Designing a small binder for a haloarchaeal HalOD1 domain

A surface that mixes leucines and aromatic rings with acidic side chains poses a chemical problem: a binder has to cover the nonpolar groups without cutting the carboxylates off from water or leaving them unpaired. Here that surface, formed by helix, loop and strand, belongs to a HalOD1 output domain-containing protein from Haloarcula. The structures and binding effects described below were all computed, and none was measured.

The target sequence was: MALDPWAPPSQTTVPASVRIIEAVAELEGVDPLALEPGLDEVIDTDALDYLLRHDGAPFTLEFSYGTHHVLLTETAIHIDGRTTLYHD

The starting binder, a 94-residue miniprotein, was: MSEVIKRIKEELEEAKKNGYEFEIKFKNSDDGPFLKFTGKPDEDHLKTIFKLFFSKGVPSFLFVIRTKNPDGTEYKRAFALTKEELEELEELLQ

This is the structural model for those sequences.
Amino acid sequence: MALDPWAPPSQTTVPASVRIIEAVAELEGVDPLALEPGLDEVIDTDALDYLLRHDGAPFTLEFSYGTHHVLLTETAIHIDGRTTLYHD
Amino acid sequence: MSEVIKRIKEELEEAKKNGYEFEIKFKNSDDGPFLKFTGKPDEDHLKTIFKLFFSKGVPSFLFVIRTKNPDGTEYKRAFALTKEELEELEELLQ
């Protein structure tokens, strides 16, 4: 994957919803595609991604996703207190 | 327009003018899940925040504005909204 010459640049914007799904799936040890419930069953993922893409005043957003506590800041995603950066 | 919504408009205009933050929370019908937004009032944020809340059928909201006084102390003004009042507020922000 990282060796693919057609891969997008490392600074491509992965939606926050996708990063949340990936982080939670890693914590649960499951394939992101098998994650239950789906994040879209819990929160409007299009609205979430729009809000976090908006370059405005800083804010925080918190919500429950299953048994997990999600905290979103302008710089990072925190799942149950574990930090995942928006960019790597 | 309802009295609560008039007061919220006044508080939002004051918060915008002074750079105050606001906090919106909802309570689920049980003790567990919640959604909370904290940030400065921005018209696009408010529309999007209401979409987040409405799409999941939240039965009520506690709309909170946090204010920082000149001496650095903070206080909160809280408004309990019905679903109908929240819909009225959303329409005003369209």

The calculation could not place this binder on the target with confidence. Each design was made from the best design so far and compared with it, and all mutations refer to the binder.

The first design, F34Y+K36W+D42E, was predicted to impair binding. It put tyrosine and tryptophan on the binder's second strand and lengthened an acidic side chain in the following loop. Its placement was also uncertain, so no contact could account for the result.

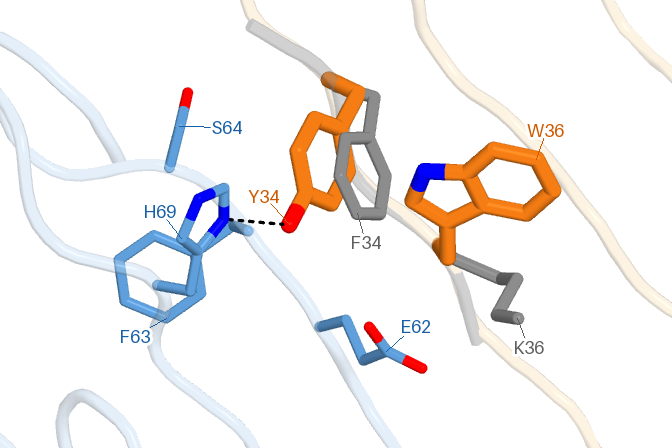
F34Y and K36W near target Glu62, Phe63, Ser64 and His69, with old side chains in gray, new ones in orange and target residues in blue. The close-ups each come from a single predicted structure, whose polar contacts are dashed; the text counts only contacts that most of the models share.

F34H was disfavored by the calculation. Histidine kept a flat ring on the second strand, though a smaller and more polar one. Lost nonpolar surface might have mattered, but there was no reliable complex in which to check.

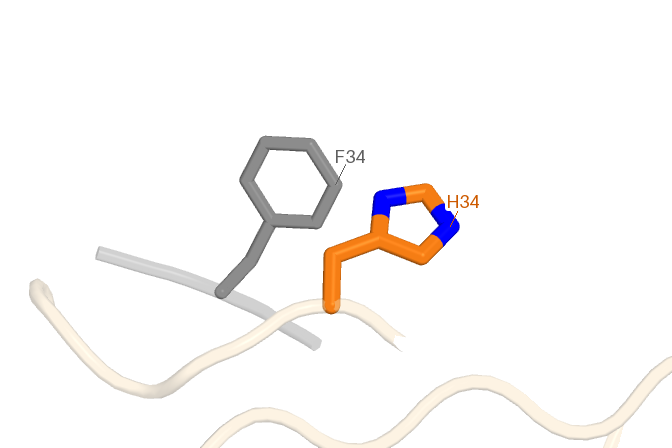
F34H, with the old binder laid onto the new pose and no target residue close enough to be drawn.

K36R left predicted binding about the same. The strand kept its positive charge, now spread over a guanidinium group, and the docking remained unsettled. Lys36 was retained.

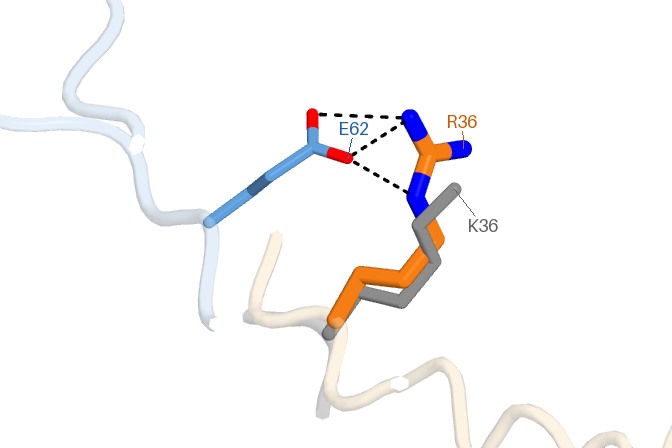
K36R shown with target Glu62.

The calculation disfavored K36R+T38V+K40L. Valine removed a hydroxyl from the strand, and leucine removed a charge from the loop. Since K36R alone had been neutral, suspicion fell on these two, though no trustworthy interface emerged to distinguish them.

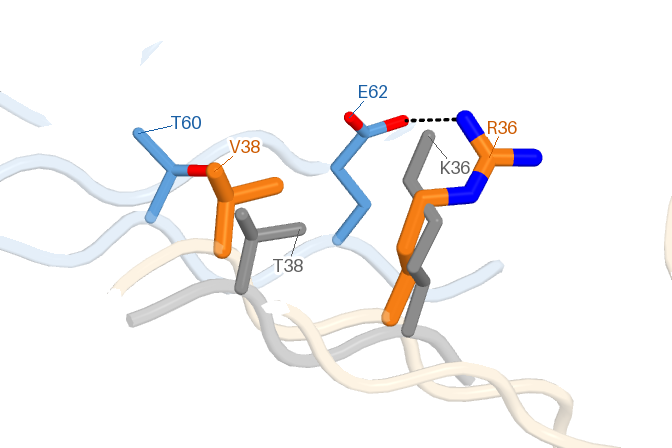
K36R and T38V shown with target Thr60 and Glu62.

F34M was predicted to weaken binding. Methionine kept this strand position hydrophobic but replaced a rigid ring with a flexible chain. The binder still had no well-defined position on the target.

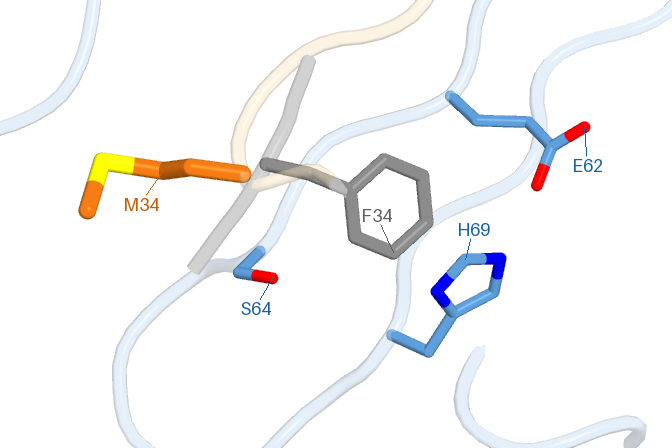
F34M near target Glu62, Ser64 and His69.

With F34A, predicted binding was also impaired. Alanine cut the side chain back to a methyl group. Together with the histidine and methionine results, this suggested that the phenyl ring itself was useful, although the uncertain models could not show how.

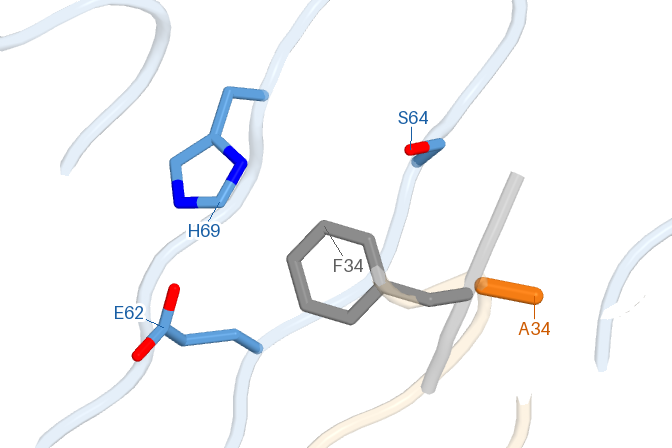
F34A near target Glu62, Ser64 and His69.

K40E was disfavored as well. It reversed a charge in the loop after the second strand. Repulsion from the acidic target was a plausible cause, but without a dependable pose this remained a guess.

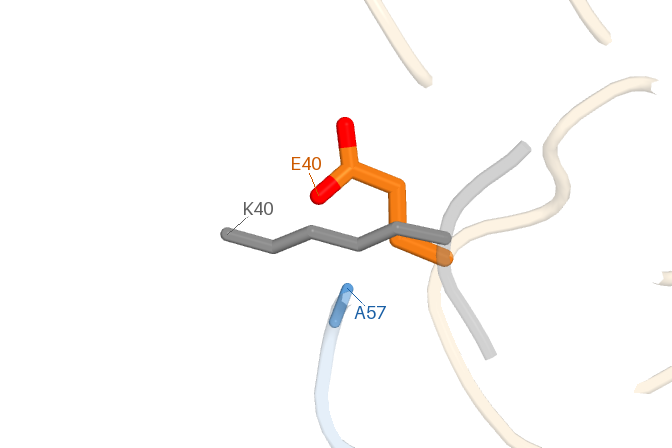
K40E shown with target Ala57.

L35I+H45L was predicted to impair binding. Isoleucine added a β-branch to the strand, while leucine removed a hydrogen-bonding imidazole from the binder's second helix. The docking was too doubtful to implicate either one.

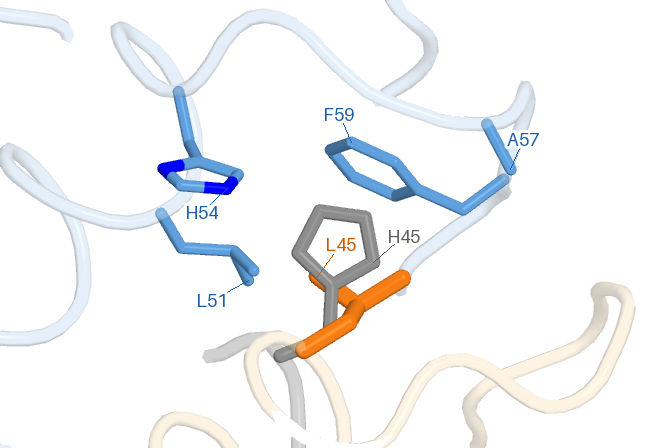
H45L shown with target Leu51, His54, Ala57 and Phe59.

The calculation likewise went against F34L+D44Q+H45L. Two rings gave way to leucines, and an aspartate early in the binder's second helix became a neutral amide. Both designs containing H45L had now fared worse, but neither isolated it or gave a credible complex.

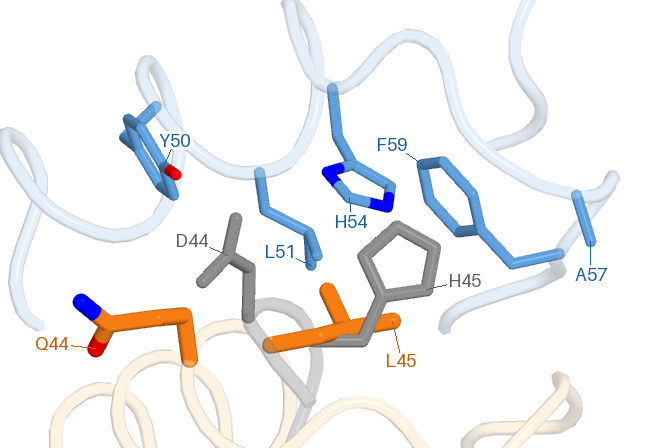
H45L and D44Q shown with target Tyr50, Leu51, His54, Ala57 and Phe59.

F37Y made little difference to predicted binding. The added hydroxyl on this strand residue seemed to be tolerated, but the binder's placement stayed ambiguous and Phe37 was kept.

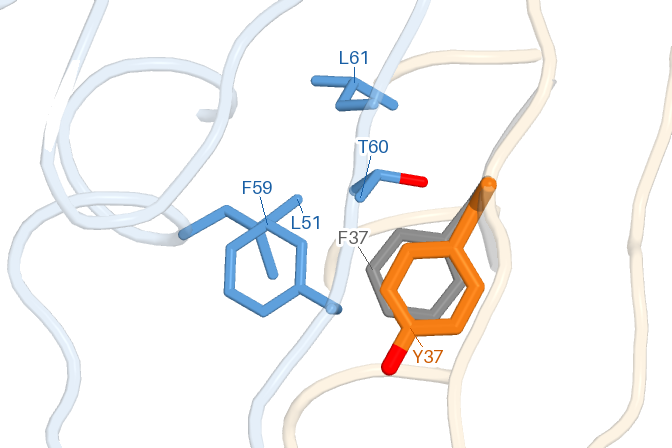
F37Y near target Leu51, Phe59, Thr60 and Leu61.

F34V+G39V+K51R was disfavored by the calculation. It placed two β-branched residues on the strand, one replacing a flexible glycine, and exchanged basic residues on the second helix. No reliable contacts were available to separate their effects.

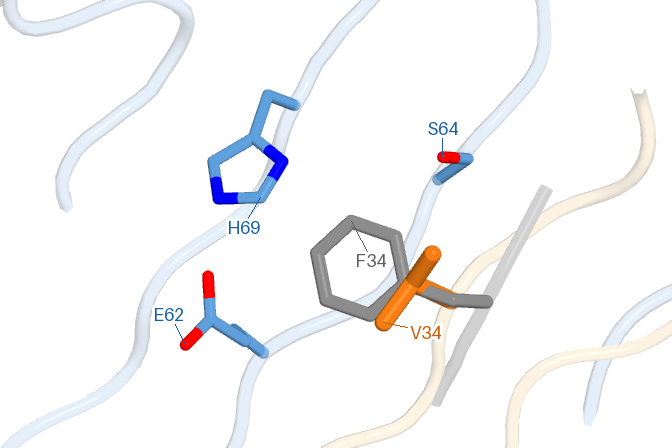
F34V near target Glu62, Ser64 and His69.

For P33V+F34A+K56R, the prediction was impaired binding. The strand lost its proline and its phenyl ring at position 34, the second helix gained an arginine, and the pose remained unresolved. F34A had already been unfavorable alone, so little could be inferred about its companions.

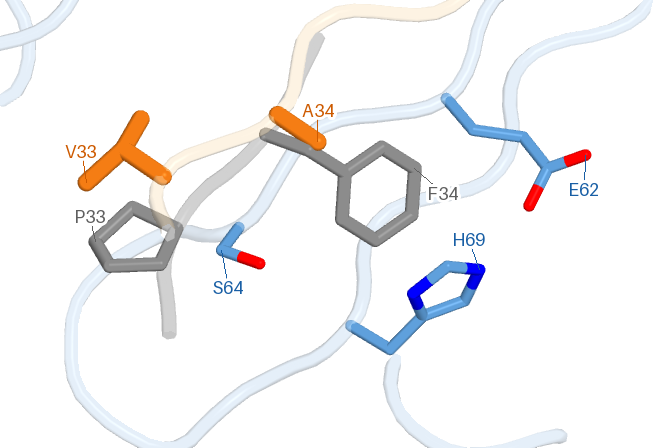
F34A and P33V shown with target Glu62, Ser64 and His69.

K51R on its own was predicted to improve binding. The binder now had a confident pose, in which Arg51 on its second helix lightly brushed target Asp44 and Ala47. Arginine's long reach and broad charged group may suit that acidic neighborhood, though such slight contact did not fully explain the gain. The earlier triple mutant had evidently masked this benefit. K51R became the best design so far.

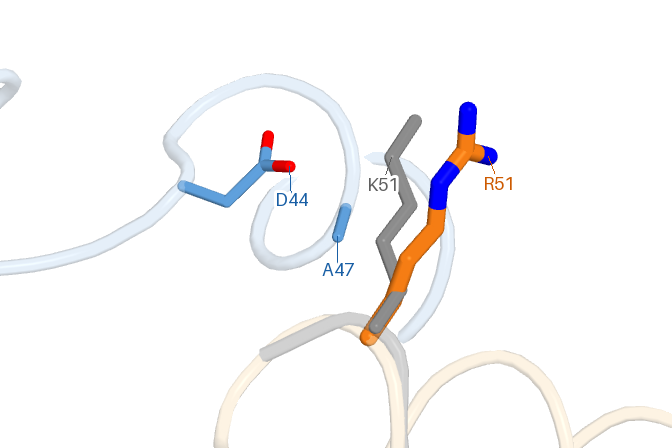
K51R shown with target Asp44 and Ala47.

Adding T48Y was favored by the calculation. Thr48, a turn away from Arg51 on the same helix, had rested against target Ala47, Tyr50 and Leu51. Tyrosine kept Tyr50 and Leu51 but gave up Ala47. Elsewhere, binder Ile49 met target Leu51, binder His45 packed against target Gly56, and binder Asp42 formed a hydrogen bond to the backbone of target Ala57. The larger ring probably covered the target's nonpolar helix face better and helped seat its own helix. T48Y was carried forward.

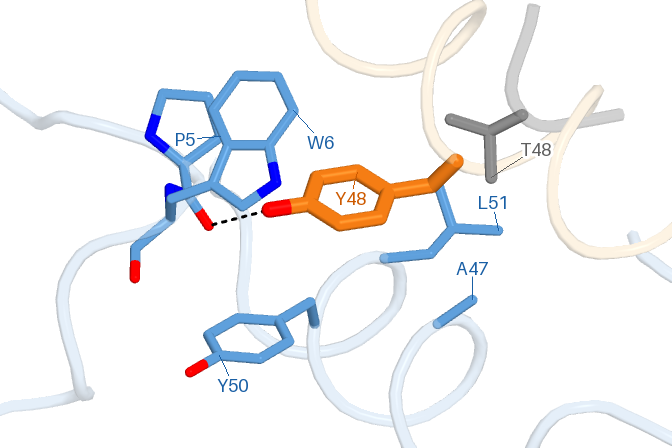
T48Y shown with target Pro5, Trp6, Ala47, Tyr50 and Leu51.

P33D+T38R was predicted to improve binding by a large margin. Both positions lay on the binder strand that paired with the target's strand. Pro33 had only grazed target Ser64, whereas Asp33 made a hydrogen bond to it. Arg38 kept the backbone hydrogen bond that Thr38 had made with target Thr60, and binder Lys36 lost its salt bridge to target Glu62. Replacing proline may have eased strand pairing, and arginine may have complemented the target's negative charge, but the two were never tested apart. Both were kept.

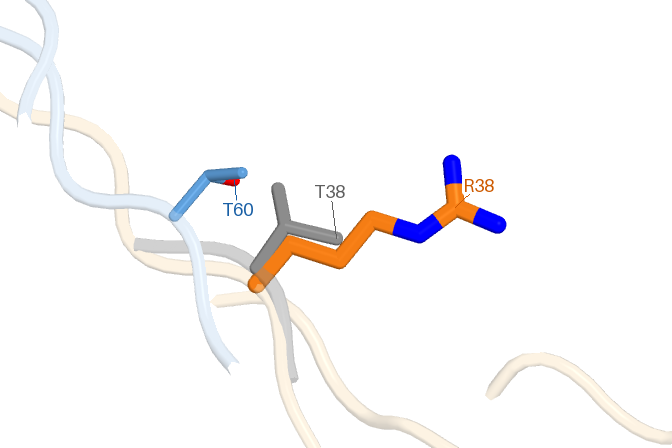
T38R shown with target Thr60.

The calculation next favored D44E+R77K+E88N. On the binder's second helix, Asp44 had packed against target His54, while Glu44 only skimmed target His54 and Asp55. Position 77 on the fourth strand and position 88 on the third helix had no consistent target contact before or after. Binder Asp42 gained packing against target Ala57, and binder Phe34 lost a backbone-to-backbone hydrogen bond with target Ser64. These shifts offered no clear explanation and singled out no mutation. All three entered the best design so far.

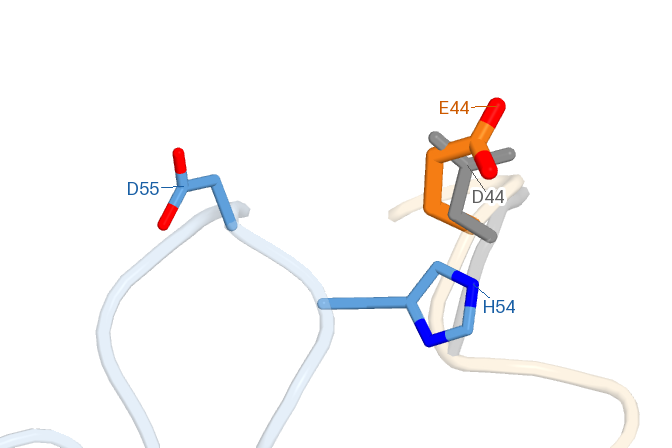
D44E shown with target His54 and Asp55.

S55R left predicted binding essentially unchanged. Ser55, late in the binder's second helix, had made only glancing contact with target Asp44, whereas arginine packed against it and formed a salt bridge. The pairing may have only repaid the cost of desolvating and ordering a long side chain, especially with binder Arg51 already at that carboxylate. Ser55 stayed.

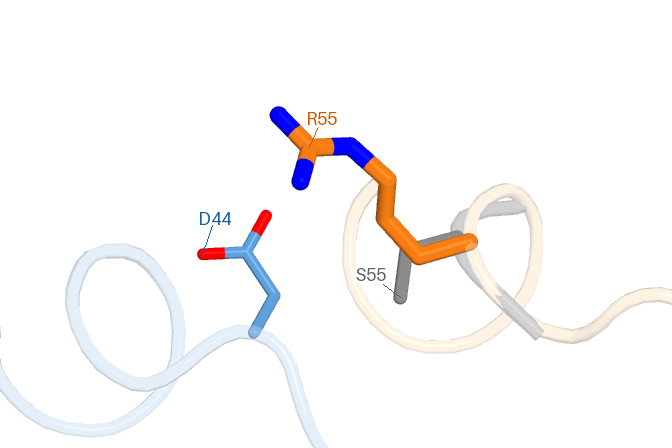
S55R shown with target Asp44.

H45Y was strongly disfavored by the calculation. His45, on the binder's second helix, had packed against target Leu51, Gly56 and Phe59 and made a hydrogen bond to the backbone of target His54. Tyrosine lay against Leu51 and His54, losing that bond and the Gly56 and Phe59 contacts. Binder Asp42 also lost both its packing and its hydrogen bond to target Ala57.

New contacts appeared nearby: binder Phe34 regained its backbone pairing with target Ser64, and binder Lys36 and Lys40 touched target Glu62 and Ala57, respectively. They evidently did not compensate. The site seemed to need a compact ring with a well-placed polar atom, which would also fit the leucine designs. His45 was retained.

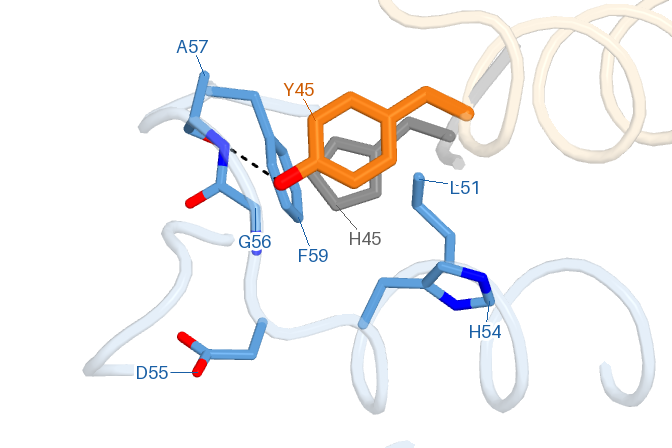
H45Y shown with target Leu51, His54, Asp55, Gly56, Ala57 and Phe59.

The best design overall carried P33D+T38R+D44E+T48Y+K51R+R77K+E88N. It had a confidently modelled interface and was predicted to bind far better than the starting binder.

Its sequence was: MSEVIKRIKEELEEAKKNGYEFEIKFKNSDDGDFLKFRGKPDEEHLKYIFRLFFSKGVPSFLFVIRTKNPDGTEYKKAFALTKEELENLEELLQ

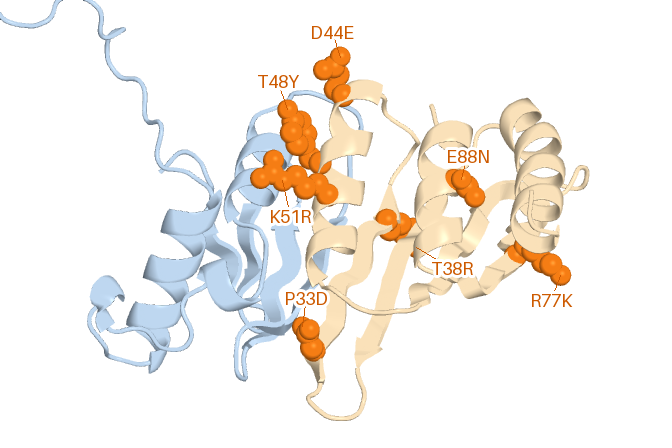
The final complex, with the target in pale blue, the binder in pale orange and side chains that differ from the start as orange spheres.

Taken together, the predictions favored a binder that pairs a strand with the target's strand and lays a helix over the adjoining nonpolar patch. In the final model, the backbones of binder Lys36 and Arg38 bonded to those of target Glu62 and Thr60, and the backbones of binder Gly32 and Phe34 bonded to target Ser64. Binder Leu35 and Phe37 supplied hydrophobic cover for target Phe59, Leu61 and Phe63. Binder Phe34 lay across target Glu62, Phe63, Ser64 and His69, and every design replacing it was disfavored, albeit before the pose had settled. Asp33 and Arg38 were favored as a pair, although the hydrogen bond from Asp33 was not among the final contacts.

On the binder's helix, the predictions favored an aromatic ring at position 48, against target Tyr50, Leu51 and His54, and arginine at 51, which in the final model formed a salt bridge with target Asp44. Binder Ile49 and Leu52 provided aliphatic packing, the first against target Leu51 and the second against target Ile43, Ala47, Leu48 and Leu61. Polar side chains read the target's exposed backbone, with binder Asp42 bonding to Ala57, His45 to His54 and Lys56 to Val42.

The calculations argued most strongly against a bulkier ring in place of binder His45, and more tentatively against giving up Phe34 or making position 40 acidic. A further arginine aimed at target Asp44 brought no predicted benefit.